# Minibinder recognition of a bacterial phosphate acetyl/butaryl transferase domain

The target was a bacterial phosphate acetyl/butaryl transferase domain-containing protein.

Target sequence: MMVKMGDADASVSGLTFDYPDVIRPALRIHHTRPGRRIAAGVYIIIVGKRTYIFTDATVNIDPSAEDLADIAFLAAEFARQLQIEPRVALLSFSNFGSTPHPLSDKVHQAVELIRLRGADFPVDGEMQADTAVVPELIDQRYPFSQVRDANVLVFPSLEAANIAYKLLARLGNAQAIGPILLGMGAPVHVLQTGDDVRNIINIAAVAVMDAASR

Starting binder sequence: LIALFAANIRKAIALAFVVLAEKTDDEDDKKEARREFRKASADLKKATAAAKKELAKQVDEDYEVVIEPEIPRDEDGRLNLTIVIYARRRRHHN

A model of the two together, with the target as the first chain:
Amino acid sequence: MMVKMGDADASVSGLTFDYPDVIRPALRIHHTRPGRRIAAGVYIIIVGKRTYIFTDATVNIDPSAEDLADIAFLAAEFARQLQIEPRVALLSFSNFGSTPHPLSDKVHQAVELIRLRGADFPVDGEMQADTAVVPELIDQRYPFSQVRDANVLVFPSLEAANIAYKLLARLGNAQAIGPILLGMGAPVHVLQTGDDVRNIINIAAVAVMDAASR
Amino acid sequence: LIALFAANIRKAIALAFVVLAEKTDDEDDKKEARREFRKASADLKKATAAAKKELAKQVDEDYEVVIEPEIPRDEDGRLNLTIVIYARRRRHHN
Repeated sequence: MMVKMGDADASVSGLTFDYPDVIRPALRIHHTRPGRRIAAGVYIIIVGKRTYIFTDATVNIDPSAEDLADIAFLAAEFARQLQIEPRVALLSFSNFGSTPHPLSDKVHQAVELIRLRGADFPVDGEMQADTAVVPELIDQRYPFSQVRDANVLVFPSLEAANIAYKLLARLGNAQAIGPILLGMGAPVHVLQTGDDVRNIINIAAVAVMDAASR
Repeated sequence: LIALFAANIRKAIALAFVVLAEKTDDEDDKKEARREFRKASADLKKATAAAKKELAKQVDEDYEVVIEPEIPRDEDGRLNLTIVIYARRRRHHN
């Protein structure tokens, strides 16, 4: 049985691992999402009573403005799958043009691209990290921002995101969950061999990132 | 299967809150964290049962689907989000 179209965002393919003839029909879910050409890595960071989504800490080393926009949409969708309403900040060393530079201009451009694509979640930037998570700073200096107290943080580079989450995990009494890969299909294989058969279902994001984080 | 993966991640989040709450002296925070973890665990059981029912339609009648959603131990403060799914031959049940 193949699940197709928008009713289920997953399809079951006939692909199997190369296994002995004792393998019976296997359920494989090959999730392909049209219009999503990028994978992104996230960490869920829990500190105090707050849950944050940090991205991209593991996949996109030096994302372009278009990459940052794609990452923001993936992260917002992921947040909603977890029943978290996303408030998305695109991070920089600049606050809404305060420090003109090609690196901050890139992040500003990403915000414009997100708005042109029609985001249905609060999103703003470019902004510094404290501006993103300390609502008094927004209220005092940037009241025009759509976002105050962000819970999805889109970093301008992998290096920035990776350093930030590791410092919080070790020095800030934070719990880190991840890494989790977004934008990839999750193959599910159900194999029947012999009397007892065990298939290890790779949540590709988790299995790959657990190995890489050692 | 998206619902199964999401429920597993939400249970991992709830466990992280339990870990953080255990470091405090606030018994109300500890109780709330444990309650939320029990709720997330129950939600995961429901999602697992639904996924098992769907997957059972796609295996031989002599086999049963086993799903072991698991948040394994953490050696470095990380939570592993592994889910194991397999089919095994039914024992001689009447």

All structures and binding effects described here were predicted by computation, and none was measured in a laboratory.

## The contacts at target R24 and L82

The first mutant, D60F, replaced a binder loop aspartate that formed a salt bridge with target R24. Predicted affinity decreased sharply relative to the starting design. No reliable bound arrangement emerged, plausibly because phenylalanine could not replace the charge pairing.

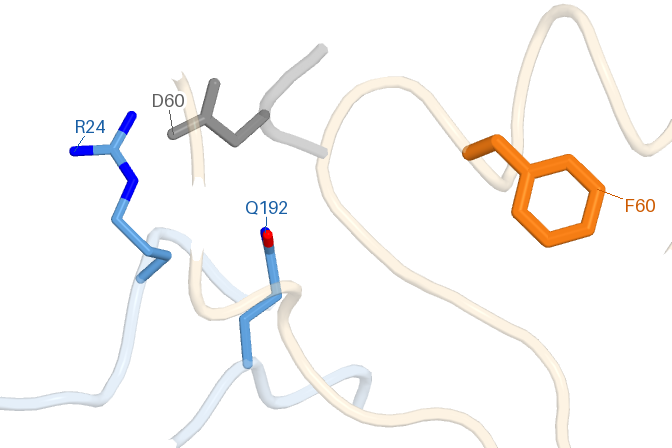
D60F laid onto the starting pose near target R24 and Q192, with the old side chain gray, the new one orange and target residues blue. Dashes in these pictures mark polar contacts in a single prediction; the text goes by what most predictions agree on, which may be fewer bonds.

A6T+D60W exchanged the same salt-bridging aspartate and altered a first-helix alanine that grazed target Q81 and L82. The pair was computed to be highly unfavorable, and the binder could not be placed with confidence. Loss of the negative charge would account for both aromatic substitutions at position 60, although A6T may have contributed.

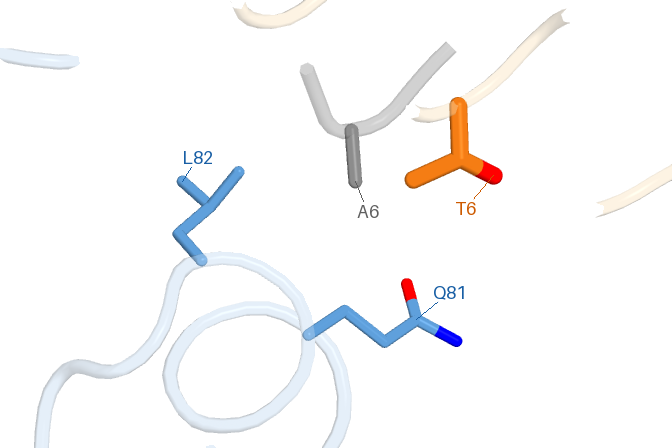
A6T superimposed on the starting pose beside target Q81 and L82.

R10S shortened a first-helix arginine that lay against target L82 and Q83. By the model, this mutant was far less likely to bind than the starting design. Its placement was uncertain; serine may have been too short to cover the surface reached by arginine.

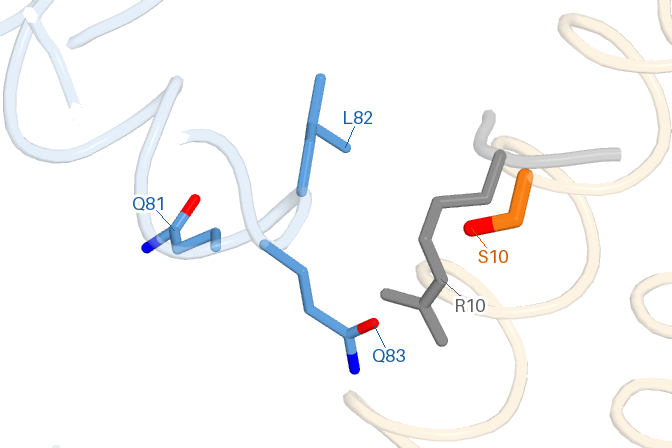
R10S overlaid on the starting pose with target Q81, L82 and Q83.

## The loop and helix around target A176 and I177

R78N changed a binder loop arginine that made only glancing contact with target A176 and G178. It was predicted to improve binding and became the best design so far. The binder shifted, N78 settled against target A176, and binder L79 gained backbone-to-backbone hydrogen bonds with target A176 and G178. The smaller residue probably let the main chains approach, outweighing the packing lost between binder R10 and target L82 and Q83, and between binder A87 and target Q192.

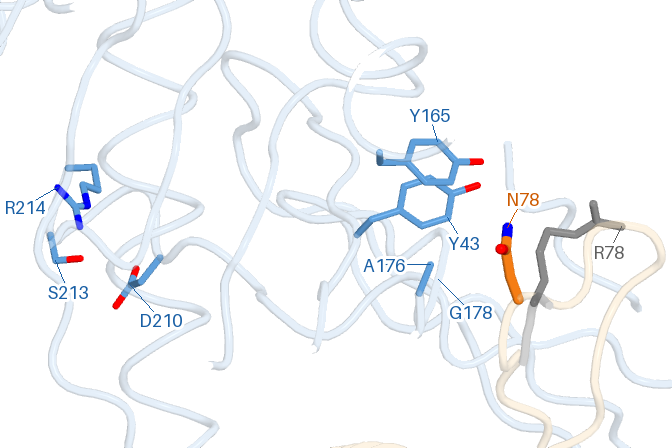
R78N among target residues including Y43, Y165, A176 and G178.

On this background, I9L+R10E altered an isoleucine that contacted target F78, L82 and V206, along with the arginine that now only brushed target L82 and Q83. The mutant was greatly inferior by the score and yielded no dependable complex. Either the changed branching at a hydrophobic patch or the charge reversal could have been responsible.

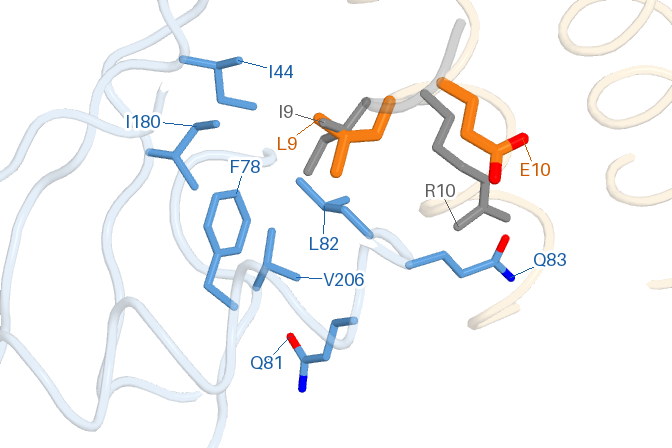
I9L+R10E laid onto the earlier pose near target F78, L82, Q83 and V206.

I13L+N78S changed a helix residue nestled against target I44, I46 and I177, and the asparagine resting on target A176. Predicted affinity decreased steeply, with no trustworthy binding geometry. Leucine may have fitted the isoleucine cluster poorly, or serine may have supported the loop less well.

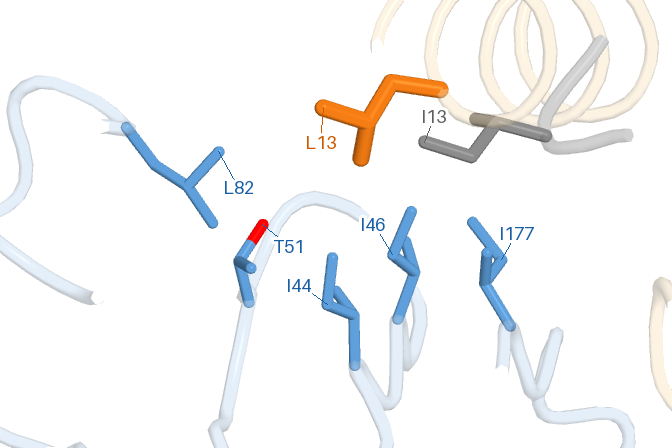
I13L with target I44, I46, T51, L82 and I177.

R10L+I85R replaced the arginine at the edge of target L82 and Q83, plus a second-strand isoleucine that touched target I201 and shared a backbone hydrogen bond with target N199. The combination was predicted to impair binding severely, and its position on the target remained unresolved. Placing a charge against target I201 was a plausible cost, though not separable from that of R10L.

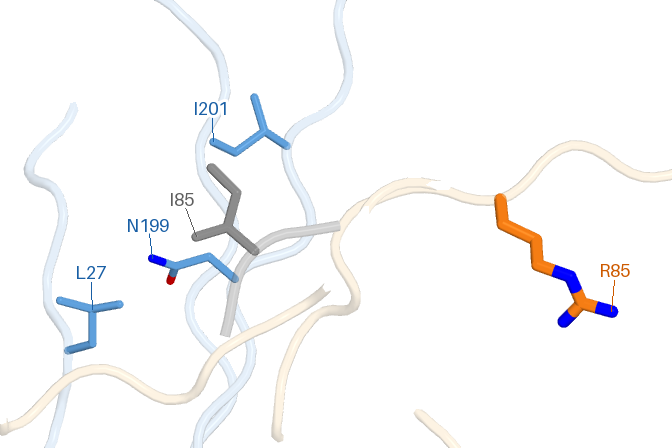
I85R superimposed on the earlier pose beside target L27, N199 and I201.

I9R+N78G exchanged the binder side chains that met target F78, L82 and V206 from the helix and target A176 from the loop. It was computed to be strongly unfavorable. The binder adopted a different pose, with R9 against target F78 and I180 and G78 making no lasting contact. A charge in a nonpolar patch and a more flexible loop could each have been costly.

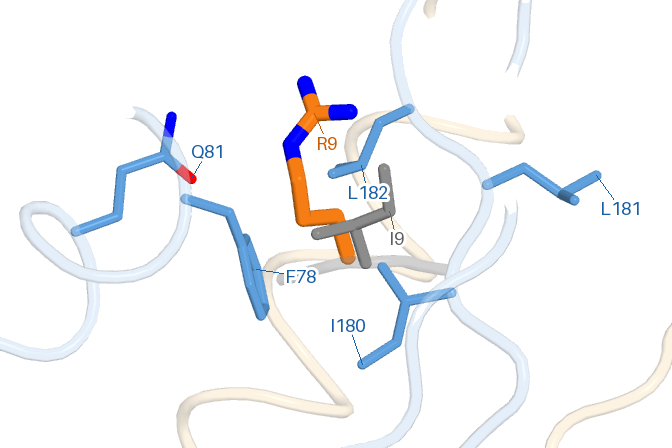
I9R near target F78, Q81 and I180, with the old binder laid onto the new pose.

## The margins at target R28 and R198

Q58K+V84T changed two lightly engaged binder residues: Q58 in the second helix skimmed target R28, and V84 in the second strand skimmed target R198 and N199. The mutant was superior by the score, and both mutations joined R78N in the best design so far. K58 had no persistent target partner and T84 only grazed target R198, so the contacts did not explain the gain.

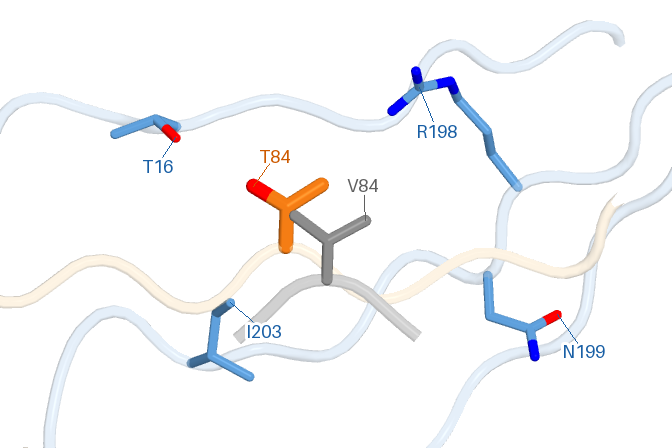
V84T beside target T16, R198, N199 and I203.

## The surface spanning target I46, I177 and I203

F5H+L79Y replaced a first-helix phenylalanine lying on target I203 and V206, and the backbone-bonded loop leucine, whose side chain met target Q175 and I177. The model made this mutant less likely to bind. Y79 kept the leucine's contacts and added a hydrogen bond to target Q175, but H5 found no stable partner. As the pose shifted, binder L20 reached target V47 and binder I85 left target I201. Lost hydrophobic packing may have outweighed the additions.

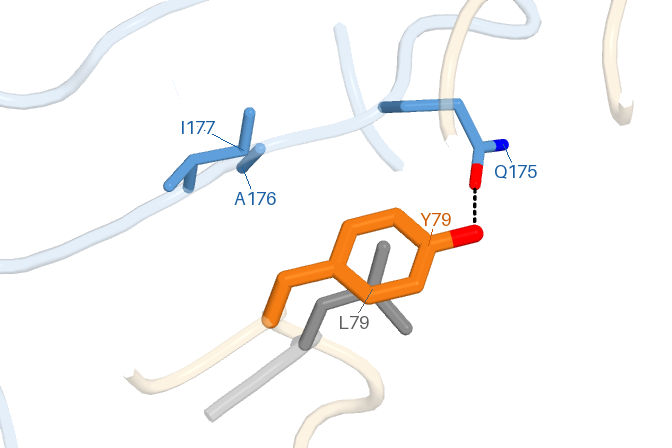
L79Y with target Q175, A176 and I177.

L79F+A87R changed that leucine again, together with a second-strand alanine held against target V197 by packing and a backbone hydrogen bond. A large decrease in predicted affinity followed. In the shifted complex, F79 lost the loop's backbone bonds and merely brushed target I201, while R87 formed a salt bridge with target D7. Binder I13 moved from target I177 to I46, and binder L81 and I85 lost target I180 and I201, respectively. The new charge pair apparently could not compensate.

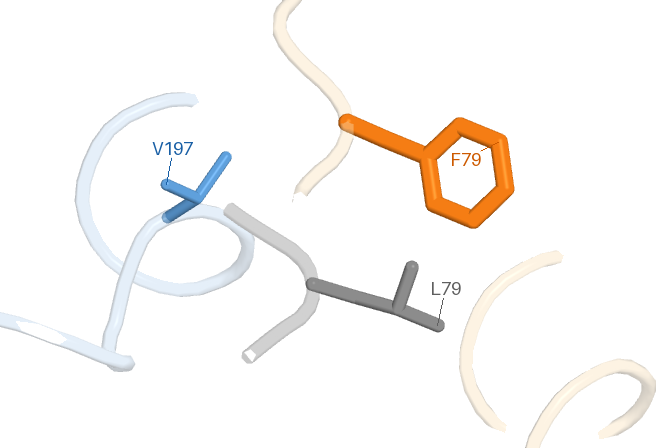
L79F with target V197 drawn and the old binder laid onto the new pose.

L20S put a small polar residue in place of a first-helix leucine that touched target I46 and Q175. Predicted affinity was essentially unchanged, and the mutation was not retained. S20 formed a hydrogen bond to the backbone of target G48, which perhaps offset the lost packing.

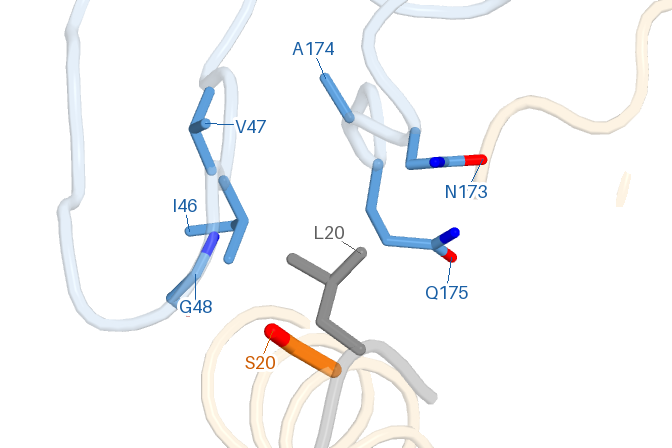
L20S near target I46, V47, G48 and Q175.

A12M lengthened a first-helix side chain that sat against target I177. It was far inferior by the score. M12 still touched that residue, but the binder shifted and its I13 traded target I177 for I46, suggesting that methionine crowded a close-fitting site.

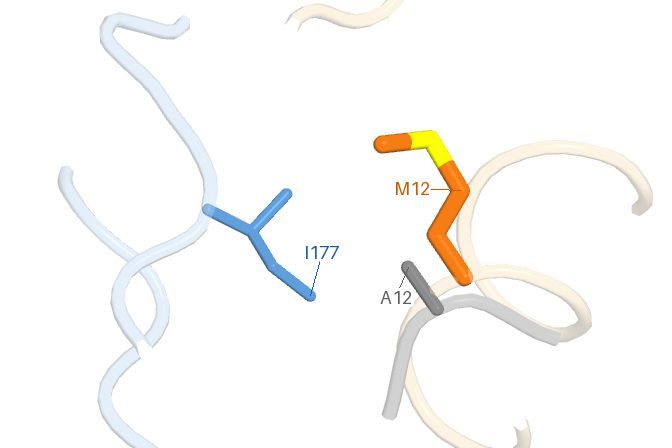
A12M beside target I177.

A12V+A87H enlarged the two binder alanines that contacted target I177 and V197, respectively. The pair was predicted to impair binding greatly and gave no convincing complex. Limited room at either alanine would fit this result and the earlier substitutions, although position 87 was never changed alone.

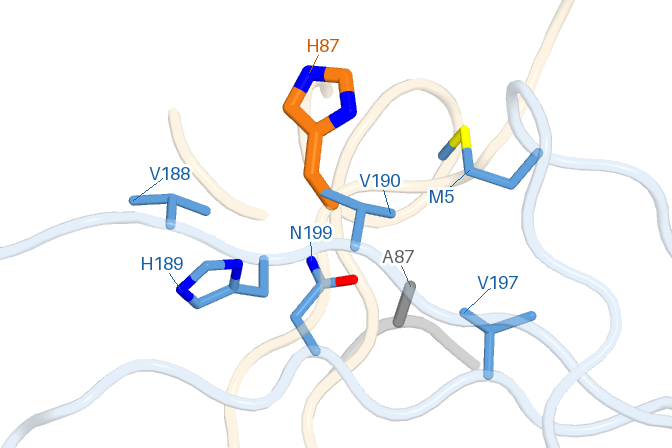
A87H overlaid on the earlier pose near target V188, V190, V197 and N199.

F5I+L81P replaced the phenylalanine on target I203 and V206 and a loop leucine on target I177 and I180. The combination was computed to be favorable and became the best design so far. I5 retained target I203 and P81 retained target I177, while a shift brought binder I9 onto target I180 and binder R10 onto target Q83. A smaller hydrophobic residue may have let the helix reseat, and proline may have stiffened the loop, but neither effect was isolated.

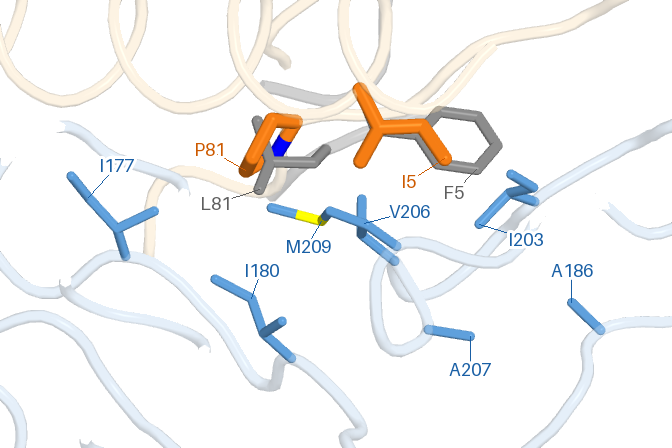
F5I+L81P among target residues including I177, I180, I203 and V206.

L79D+N80S altered adjacent binder loop residues: L79 lay on target I177 and bonded to the backbone of target A176 and G178, while N80 lightly touched target G178 and A204. By the model, binding became much less likely. D79 kept both backbone bonds but lost the packing, and S80 grazed target G178. With the accompanying shift, binder R73 lost a hydrogen bond to target Q175 and binder R10 gained one to the backbone of target Q81. A carboxylate was probably a poor neighbor for target I177, though N80S may have shared the cost.

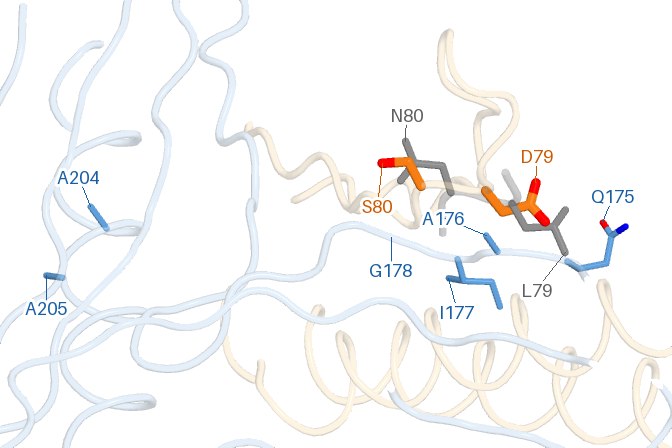
L79D+N80S near target Q175, A176, I177, G178 and A204.

## The interface as a whole

The best design overall carried F5I+Q58K+R78N+L81P+V84T. It was far superior to the starting design by the score, and its interface was predicted with confidence.

Final binder sequence: LIALIAANIRKAIALAFVVLAEKTDDEDDKKEARREFRKASADLKKATAAAKKELAKKVDEDYEVVIEPEIPRDEDGNLNPTITIYARRRRHHN

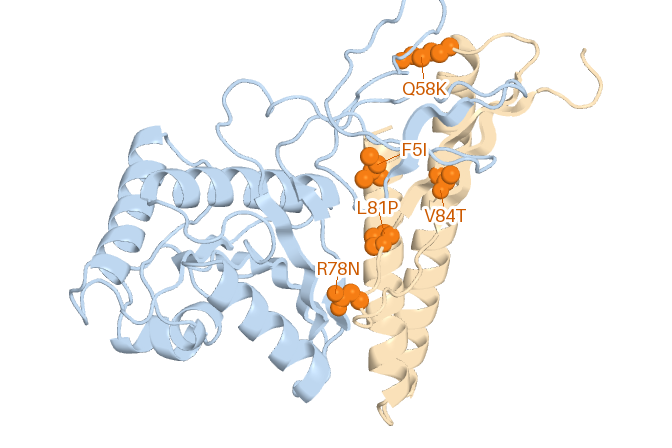
The whole final complex, with the target pale blue, the binder pale orange and side chains that differ from the start as orange spheres.

The predictions favored a binder with a closely fitted hydrophobic helix face: I5 on target I203, I9 on target F78, L82 and I180, a small A12 on target I177, and I13 on target I44 and I177. Beside it, they favored a loop with a compact polar N78, hydrogen-bonded to target Y165, and an aliphatic L79 that covered target I177 while pairing with the backbone of target A176 and G178. Binder P81 on target I177 and binder I85 on target I201 extended the nonpolar contact, whereas position 20 tolerated either leucine or serine.

They also favored keeping binder R10 and D60, although contacts explained this only partly: R10 packing came and went, and the D60 salt bridge was not among the final contacts. Added bulk at binder position 12 was disfavored. So, on the less direct evidence of paired mutations, were charges at positions 9, 79 and 85, aromatic rings at 79, histidine at 5 and large side chains at 87.